# Side-chain changes in a minibinder against a MOSC domain protein

The starting design was a 63-residue minibinder with four helices, modelled against a MOSC domain-containing protein from a Chloroflexota bacterium.

Target: MTTQQTERVNKRTSVPASHVGIVVAVCMRKEKGVPKYPQTEVTIGEYGVEGDYHSGPMRTRSNGDLEQNRRHVTLVAKEVFDELNRELSTDIPAGGFGENILVEGLGDLSDIQEGDVLAFSSGVELEVTGQNDPCKNLMVYHNQVPKRAYGRRGLLTIVRSTGRLKSGDSITVRS

Starting binder: MFDFNLNDDDDSFMSFVAYLRNENLKAKGLEPDDSEEGVKKFMESEVLLELLDKIDFEELIRR

Co-folded model of the target and the binder:
């Protein structure tokens, strides 16, 4: 009798429904544009990544209108970059979609919904406010990138708990 | 180098898709149609992929 095979298969293969991933990179850029640049560590303040162009309580639309910022911190799945880079023979780097956080191990993030909470091992917590939409500037990598990224372009979030983040931190999804 | 405005309506990919869809409708002798449903269906189409492959993006942004 082998204890490993009989008991673990029958009783302990059921794993809780939590999804665990890892932070691959944390990115920011003071000026508008892509890419954002990987950092050793970032600080998640009340309204996003400190120093990042997109942080702040308000954002200005291209037509000049001011609106409340509901995209303090943005995330993209490394799985999407890996697939696009392979399929299109391109080299999208960390921060290449203008994201603040590149994550791995949570799939392409398309199944994550508004209201879900992303909890990091550092104590940072982000609430998902929606899925991001592609912009034309992603065509700089390949003309098909925005189309192929549609529906898996990444997540928009607002800050629920501040703190520091760095590569190697874990991330879980709470519904 | 590039003055792309990320996630803004003027520079959004969906706005560009709407433009391409209307050019495609015009080529078929149809009236323009900016309906959200129609643009989203076009966004998911293989026709859009074929059109994107024909675009010289560097020439497009040189304006």
């Amino acid at each position: 009798m082998t204890t490993q095979q009989t008991e673990r298969v029958n009783k302990r293969t059921s794993v809780p429904a939590s999804h665990v991933g890892i932070v691959v990179a944390v990115c920011m850029r003071k000026e508008k544009g892509v890419p954002k640049y990987p950092q050793t560590e970032v600080t998640i303040g009340e309204y996003g990544v400190e120093g990042d162009y997109h942080s702040g309580p308000m954002r200005t639309r291209s037509n000049g209108d001011l609106e409340q910022n509901r995209r303090h911190v943005t995330l993209v799945a490394k799985e999407v970059f890996d697939e696009l880079n392979r399929e299109l023979s391109t080299d999208i780097p960390a921060g290449g979609f203008g994201e603040n956080i590149l994550v791995e191990g949570l799939g392409d993030l398309s199944d994550i919904q508004e209201g879900d909470v992303l909890a990091f091992s550092s104590g940072v917590e982000l609430e998902v406010t929606g899925q991001n939409d592609p912009c034309k500037n992603l065509m700089v990598y390949h003309n098909q990138v925005p189309k192929r990224a549609y529906g898996r372009r990444g997540l928009l979030t607002i800050v629920r708990s501040t703190g520091r983040l760095k590569s190697g931190d874990s991330i879980t999804v709470r519904s | 180098m590039f003055d792309f405005n990320l996630n803004d309506d003027d520079d959004s990919f969906m706005s560009f898709v709407a433009y391409l869809r209307n050019e495609n409708l015009k080529a078929k002798g149809l009236e323009p149609d900016d309906s959200e449903e129609g643009v989203k269906k076009f966004m998911e189409s293989e026709v859009l992929l074929e059109l994107l492959d024909k675009i010289d993006f560097e020439e497009l942004i040189r304006r």

The binder sat mainly against the target's stretch from P134 to Y150. Its first helix laid F13 and F16 against target K136 and M139, while M43, L48, L49 and L52 gathered around target K147. Binder F57 rested on target M139 and V140. All structures and binding effects here are predictions and may be mistaken.

## 1. D11F

D11F was expected to reduce affinity. Binder loop residue D11 had made a backbone-to-backbone hydrogen bond with target K136, and the variant could not be placed reliably. Phenylalanine keeps those backbone atoms, so its bulk or the lost charge may have unsettled the loop.

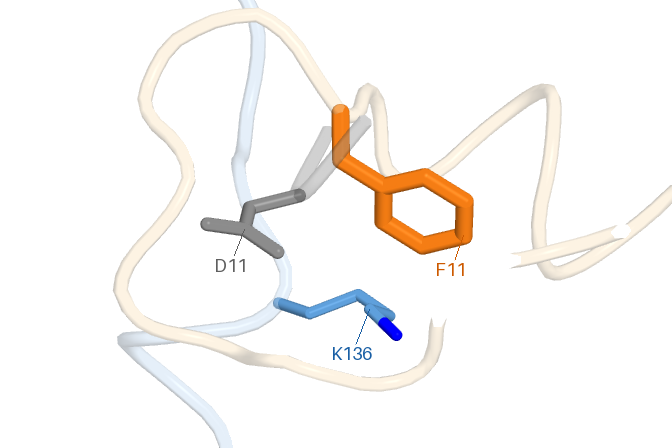
D11F beside target K136, with the old side chain gray, the new one orange and target residues blue. The close-ups each come from a single predicted structure, whose polar contacts are dashed; the text goes by what most predictions agree on, which may be fewer bonds.

## 2. F2R and F13A

Together, F2R and F13A were expected to reduce affinity. Binder F2 had only grazed target V140, whereas F13 had contacted P134, C135, K136, M139, P146 and K147. No dependable binding position emerged. Removing the F13 ring seemed the likelier cause, though it was not tested alone.

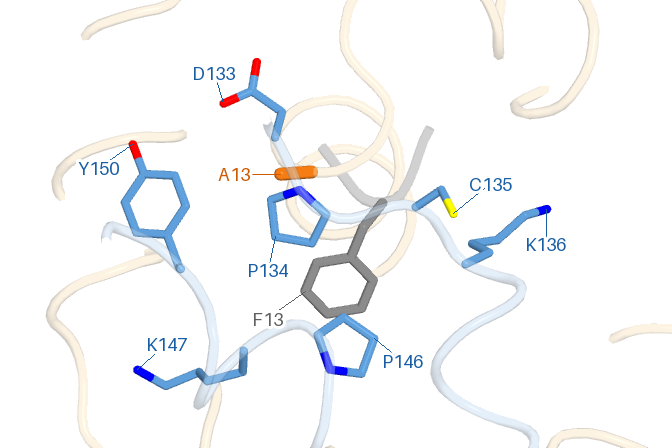
F13A near target P134, K136 and K147, with the variant overlaid on the earlier pose.

## 3. F57Y

With F57Y, affinity was expected to rise, and this became the baseline. In the binder's fourth helix, tyrosine lay against target M139 and V140 just as phenylalanine had. It kept the ring and added a hydroxyl, but the contacts did not explain the gain.

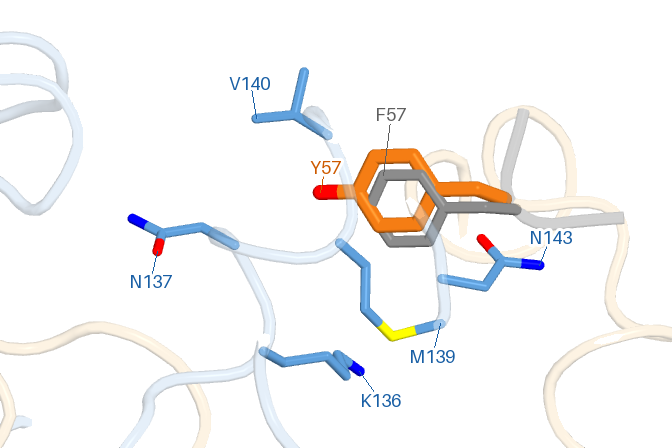
F57Y with target N137, M139 and V140.

## 4. F4Q and I55F

The pairing of F4Q and I55F was expected to reduce affinity. In this baseline, binder position 4 had no lasting contact, and glutamine added none. Loop position 55 kept its backbone hydrogen bond to target N143 but lost M139, suggesting that the ring fitted less well than isoleucine.

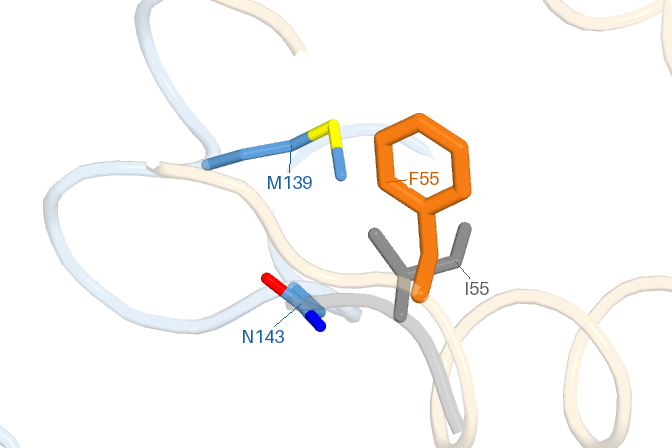
I55F with target M139 and N143.

## 5. F2V, M43L and L48W

A large drop in affinity was expected from F2V, M43L and L48W. Binder F2 had no regular contact, but M43 and L48 had both leaned on target K147, with M43 also reaching Y150. The variant's placement was uncertain. Branched leucine and bulky tryptophan may have crowded that patch.

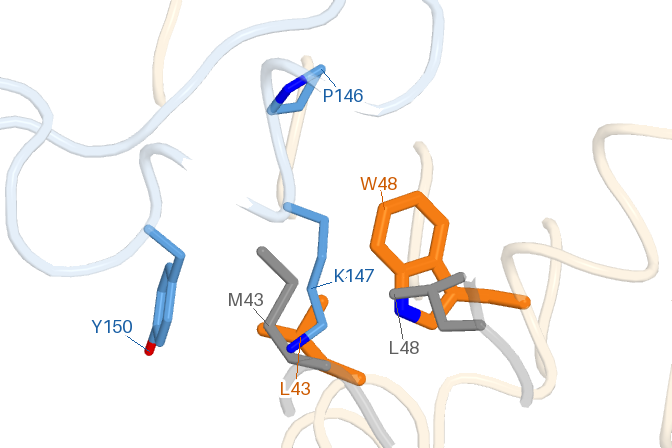
M43L and L48W around target K147 and Y150.

## 6. K40M and M43A

K40M with M43A, both in the second helix, was expected to reduce affinity. Binder K40 had merely brushed target Y150, while M43 had covered K147 and Y150. No reliable complex was predicted, perhaps because alanine was too short to span that surface.

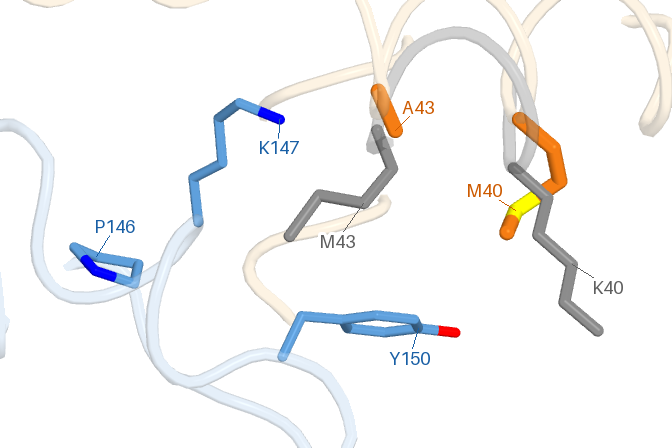
M43A and K40M near target K147 and Y150.

## 7. F16L and M43F

F16L and M43F were jointly expected to enhance affinity, and both entered the baseline. Binder L16 still met target K136 and M139. F43 kept K147 and Y150 but lost the backbone hydrogen bond to K147, and binder F13 let go of K136 and M139. A ring can suit a lysine's hydrocarbon stem and a neighboring tyrosine, but neither substitution was isolated.

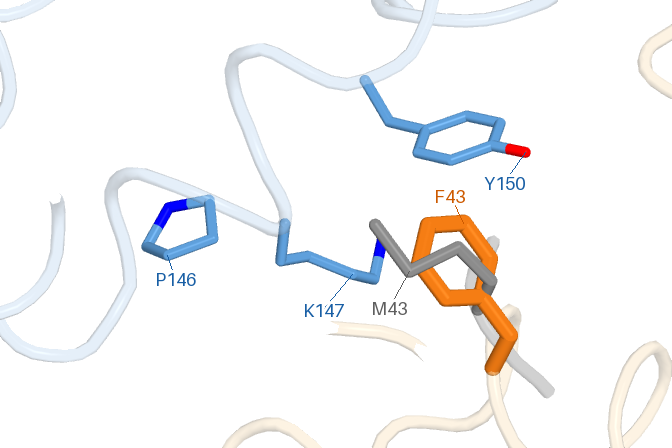
M43F with target P146, K147 and Y150.

## 8. F43M and Y57L

Affinity was expected to fall sharply with F43M and Y57L. Binder M43 regained its backbone bond to target K147, while L57 held M139 but lost V140. The binder shifted: F13 recovered K136 and M139, but the backbone bonds from D11 and F13 disappeared, as did M14's contact with target Y150. Both substitutions removed rings that may have steadied the pose.

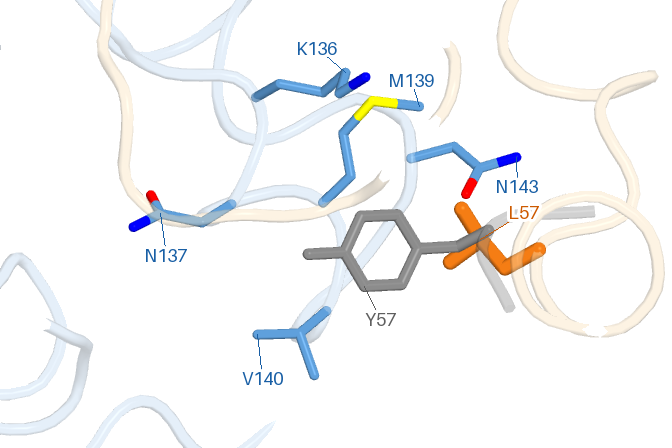
Y57L with target M139 and V140.

## 9. A27E

A27E was expected to leave affinity about the same and was not kept. Neither residue at this first-helix position consistently touched the target, which probably explained the tolerance. The binder did move, bringing its Y57 against target N137.

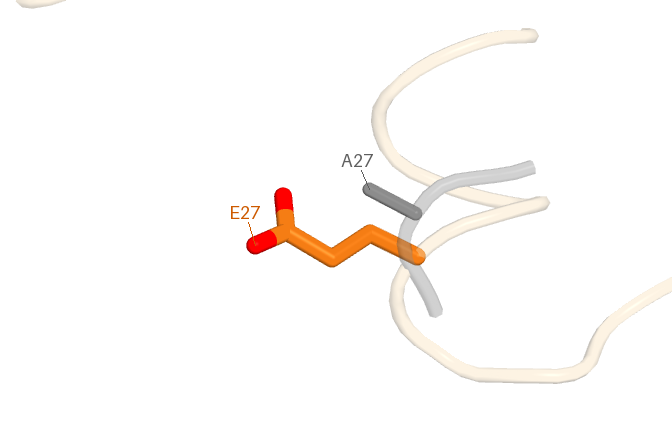
A27E, with no target residue close enough to draw.

## 10. D11E and L52S

Combining D11E and L52S was expected to reduce affinity greatly. Binder D11 and L52 had hydrogen-bonded through their backbones to target K136 and N143, respectively, and the variant found no convincing position. A longer acid or the loss of a hydrophobic third-helix side chain might have disturbed that backbone geometry.

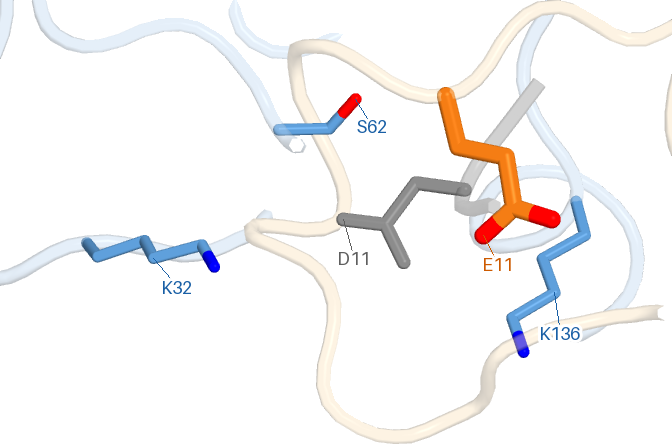
D11E with target K32, S62 and K136.

## 11. L6F, D8R and E23K

L6F, D8R and E23K were expected to enhance affinity greatly, and all were carried forward. None of the old residues had held a steady contact. Now binder loop residue F6 lay against target K136, R8 skimmed it, and binder L60 also reached it, while K23 stayed clear. Enclosing the lysine's stem may have helped, though the added positive charge could also have mattered.

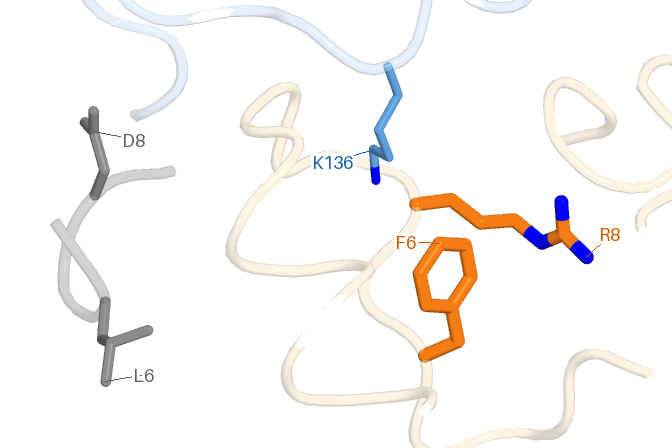
D8R and L6F near target K136, with the old binder overlaid on the new pose.

## 12. F13W and L52Y

For F13W with L52Y, a steep loss of affinity was expected. Binder F13 had nestled among target P134, M139, P146 and K147, and L52's backbone had bonded to N143. The modelled complex became unreliable, possibly because one or both larger side chains did not fit.

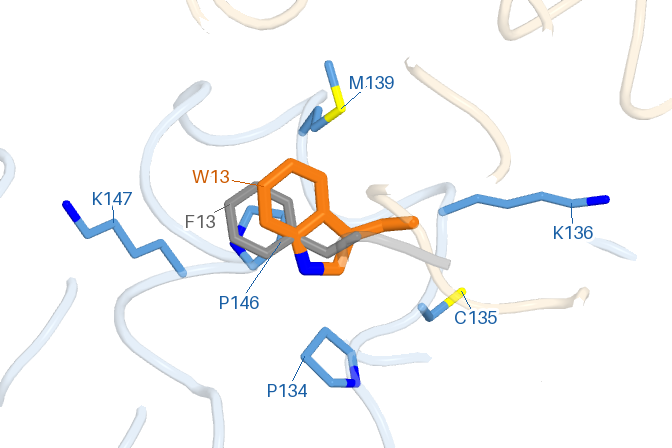
F13W among target P134, M139, P146 and K147.

## 13. L60Q

L60Q was expected to reduce affinity. From the binder's fourth helix, leucine had pressed against target K136 and M139, but glutamine kept neither contact. Its polar amide was probably a poor match for those nonpolar surfaces.

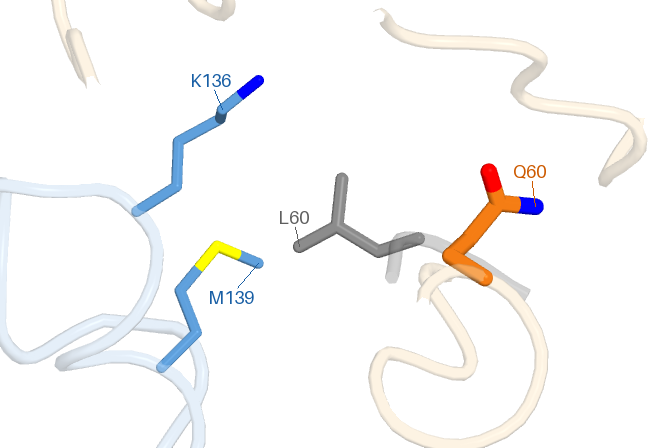
L60Q with target K136 and M139.

## 14. S12V, L16E and I55L

Much lower affinity was expected for S12V, L16E and I55L. Binder position 12 remained marginal. E16 formed a salt bridge with target K136, but both it and L55 lost M139. Binder F6 and D10 also released K136, although L60 gained a backbone bond to it and L52 picked up K147. The new contacts apparently could not offset the lost ones.

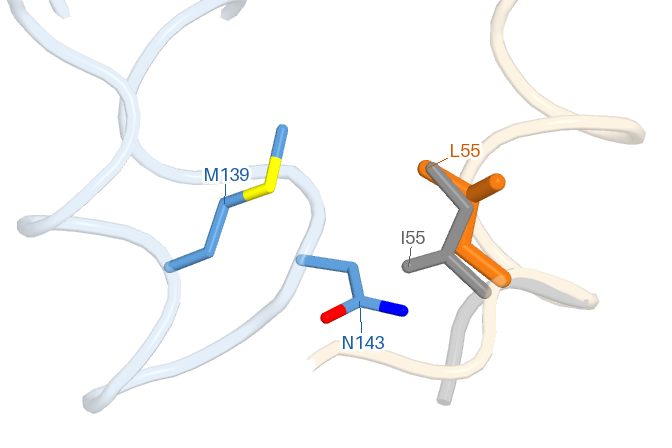
I55L with target M139 and N143.

## 15. M14A and Y57F

M14A plus Y57F was expected to reduce affinity substantially. Alanine gave up the first helix's contact with target Y150. Binder F57 retained M139 and V140 and added N137, while L60 lost K136. Step 3 had already favored tyrosine, so both substitutions may have contributed.

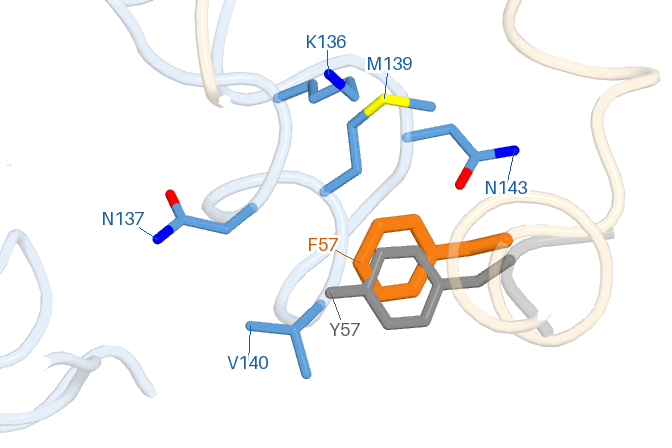
Y57F with target N137, M139 and V140.

## 16. F13M, L49I and Y57R

F13M, L49I and Y57R brought a large expected reduction in affinity. Binder M13 kept target P134 and P146 but lost M139 and K147. I49 lost Q144, R57 made no lasting contact, and L60 left K136 and M139. The nonpolar cover over M139 had thinned, a plausible cause.

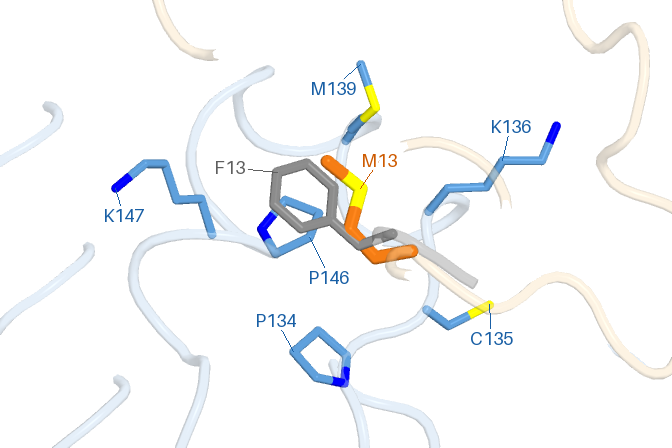
F13M with target P134, M139, P146 and K147.

## What this target wanted

The best design came from step 11 and carried L6F, D8R, F16L, E23K, M43F and F57Y. Its modelled interface was confident, and its predicted affinity was far above the start.

Final binder: MFDFNFNRDDDSFMSLVAYLRNKNLKAKGLEPDDSEEGVKKFFESEVLLELLDKIDYEELIRR

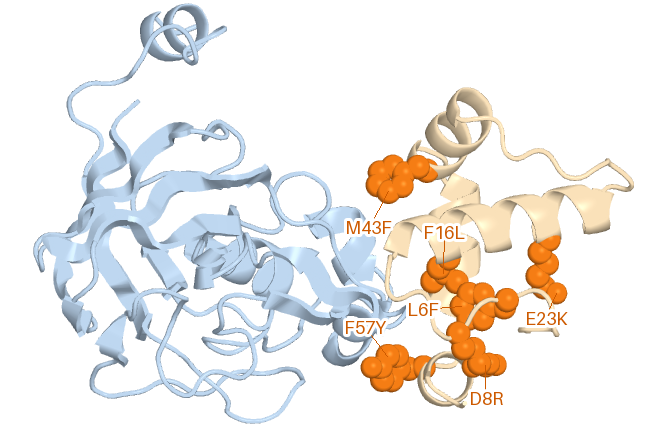
The final complex, with the target pale blue, the binder pale orange and side chains changed from the start as orange spheres.

The predictions favored nonpolar cover over target K136 and M139, supplied by binder F6, F13, L16, I55 and L60, with tyrosine at 57 spanning M139 and V140. Around target K147 and Y150, they favored the hydrophobic group of binder M14, F43, L48 and L49. Binder backbone bonds to target P134, K136 and N143, and a hydrogen bond from D53 to target Q144, completed the interface.

The predictions disfavored glutamine at binder position 60 and phenylalanine at 11. Replacing F13, L52 or I55, shortening 14 or 43, removing the ring at 57, or putting a charge at 16 also fared poorly, although each was tried only alongside other substitutions.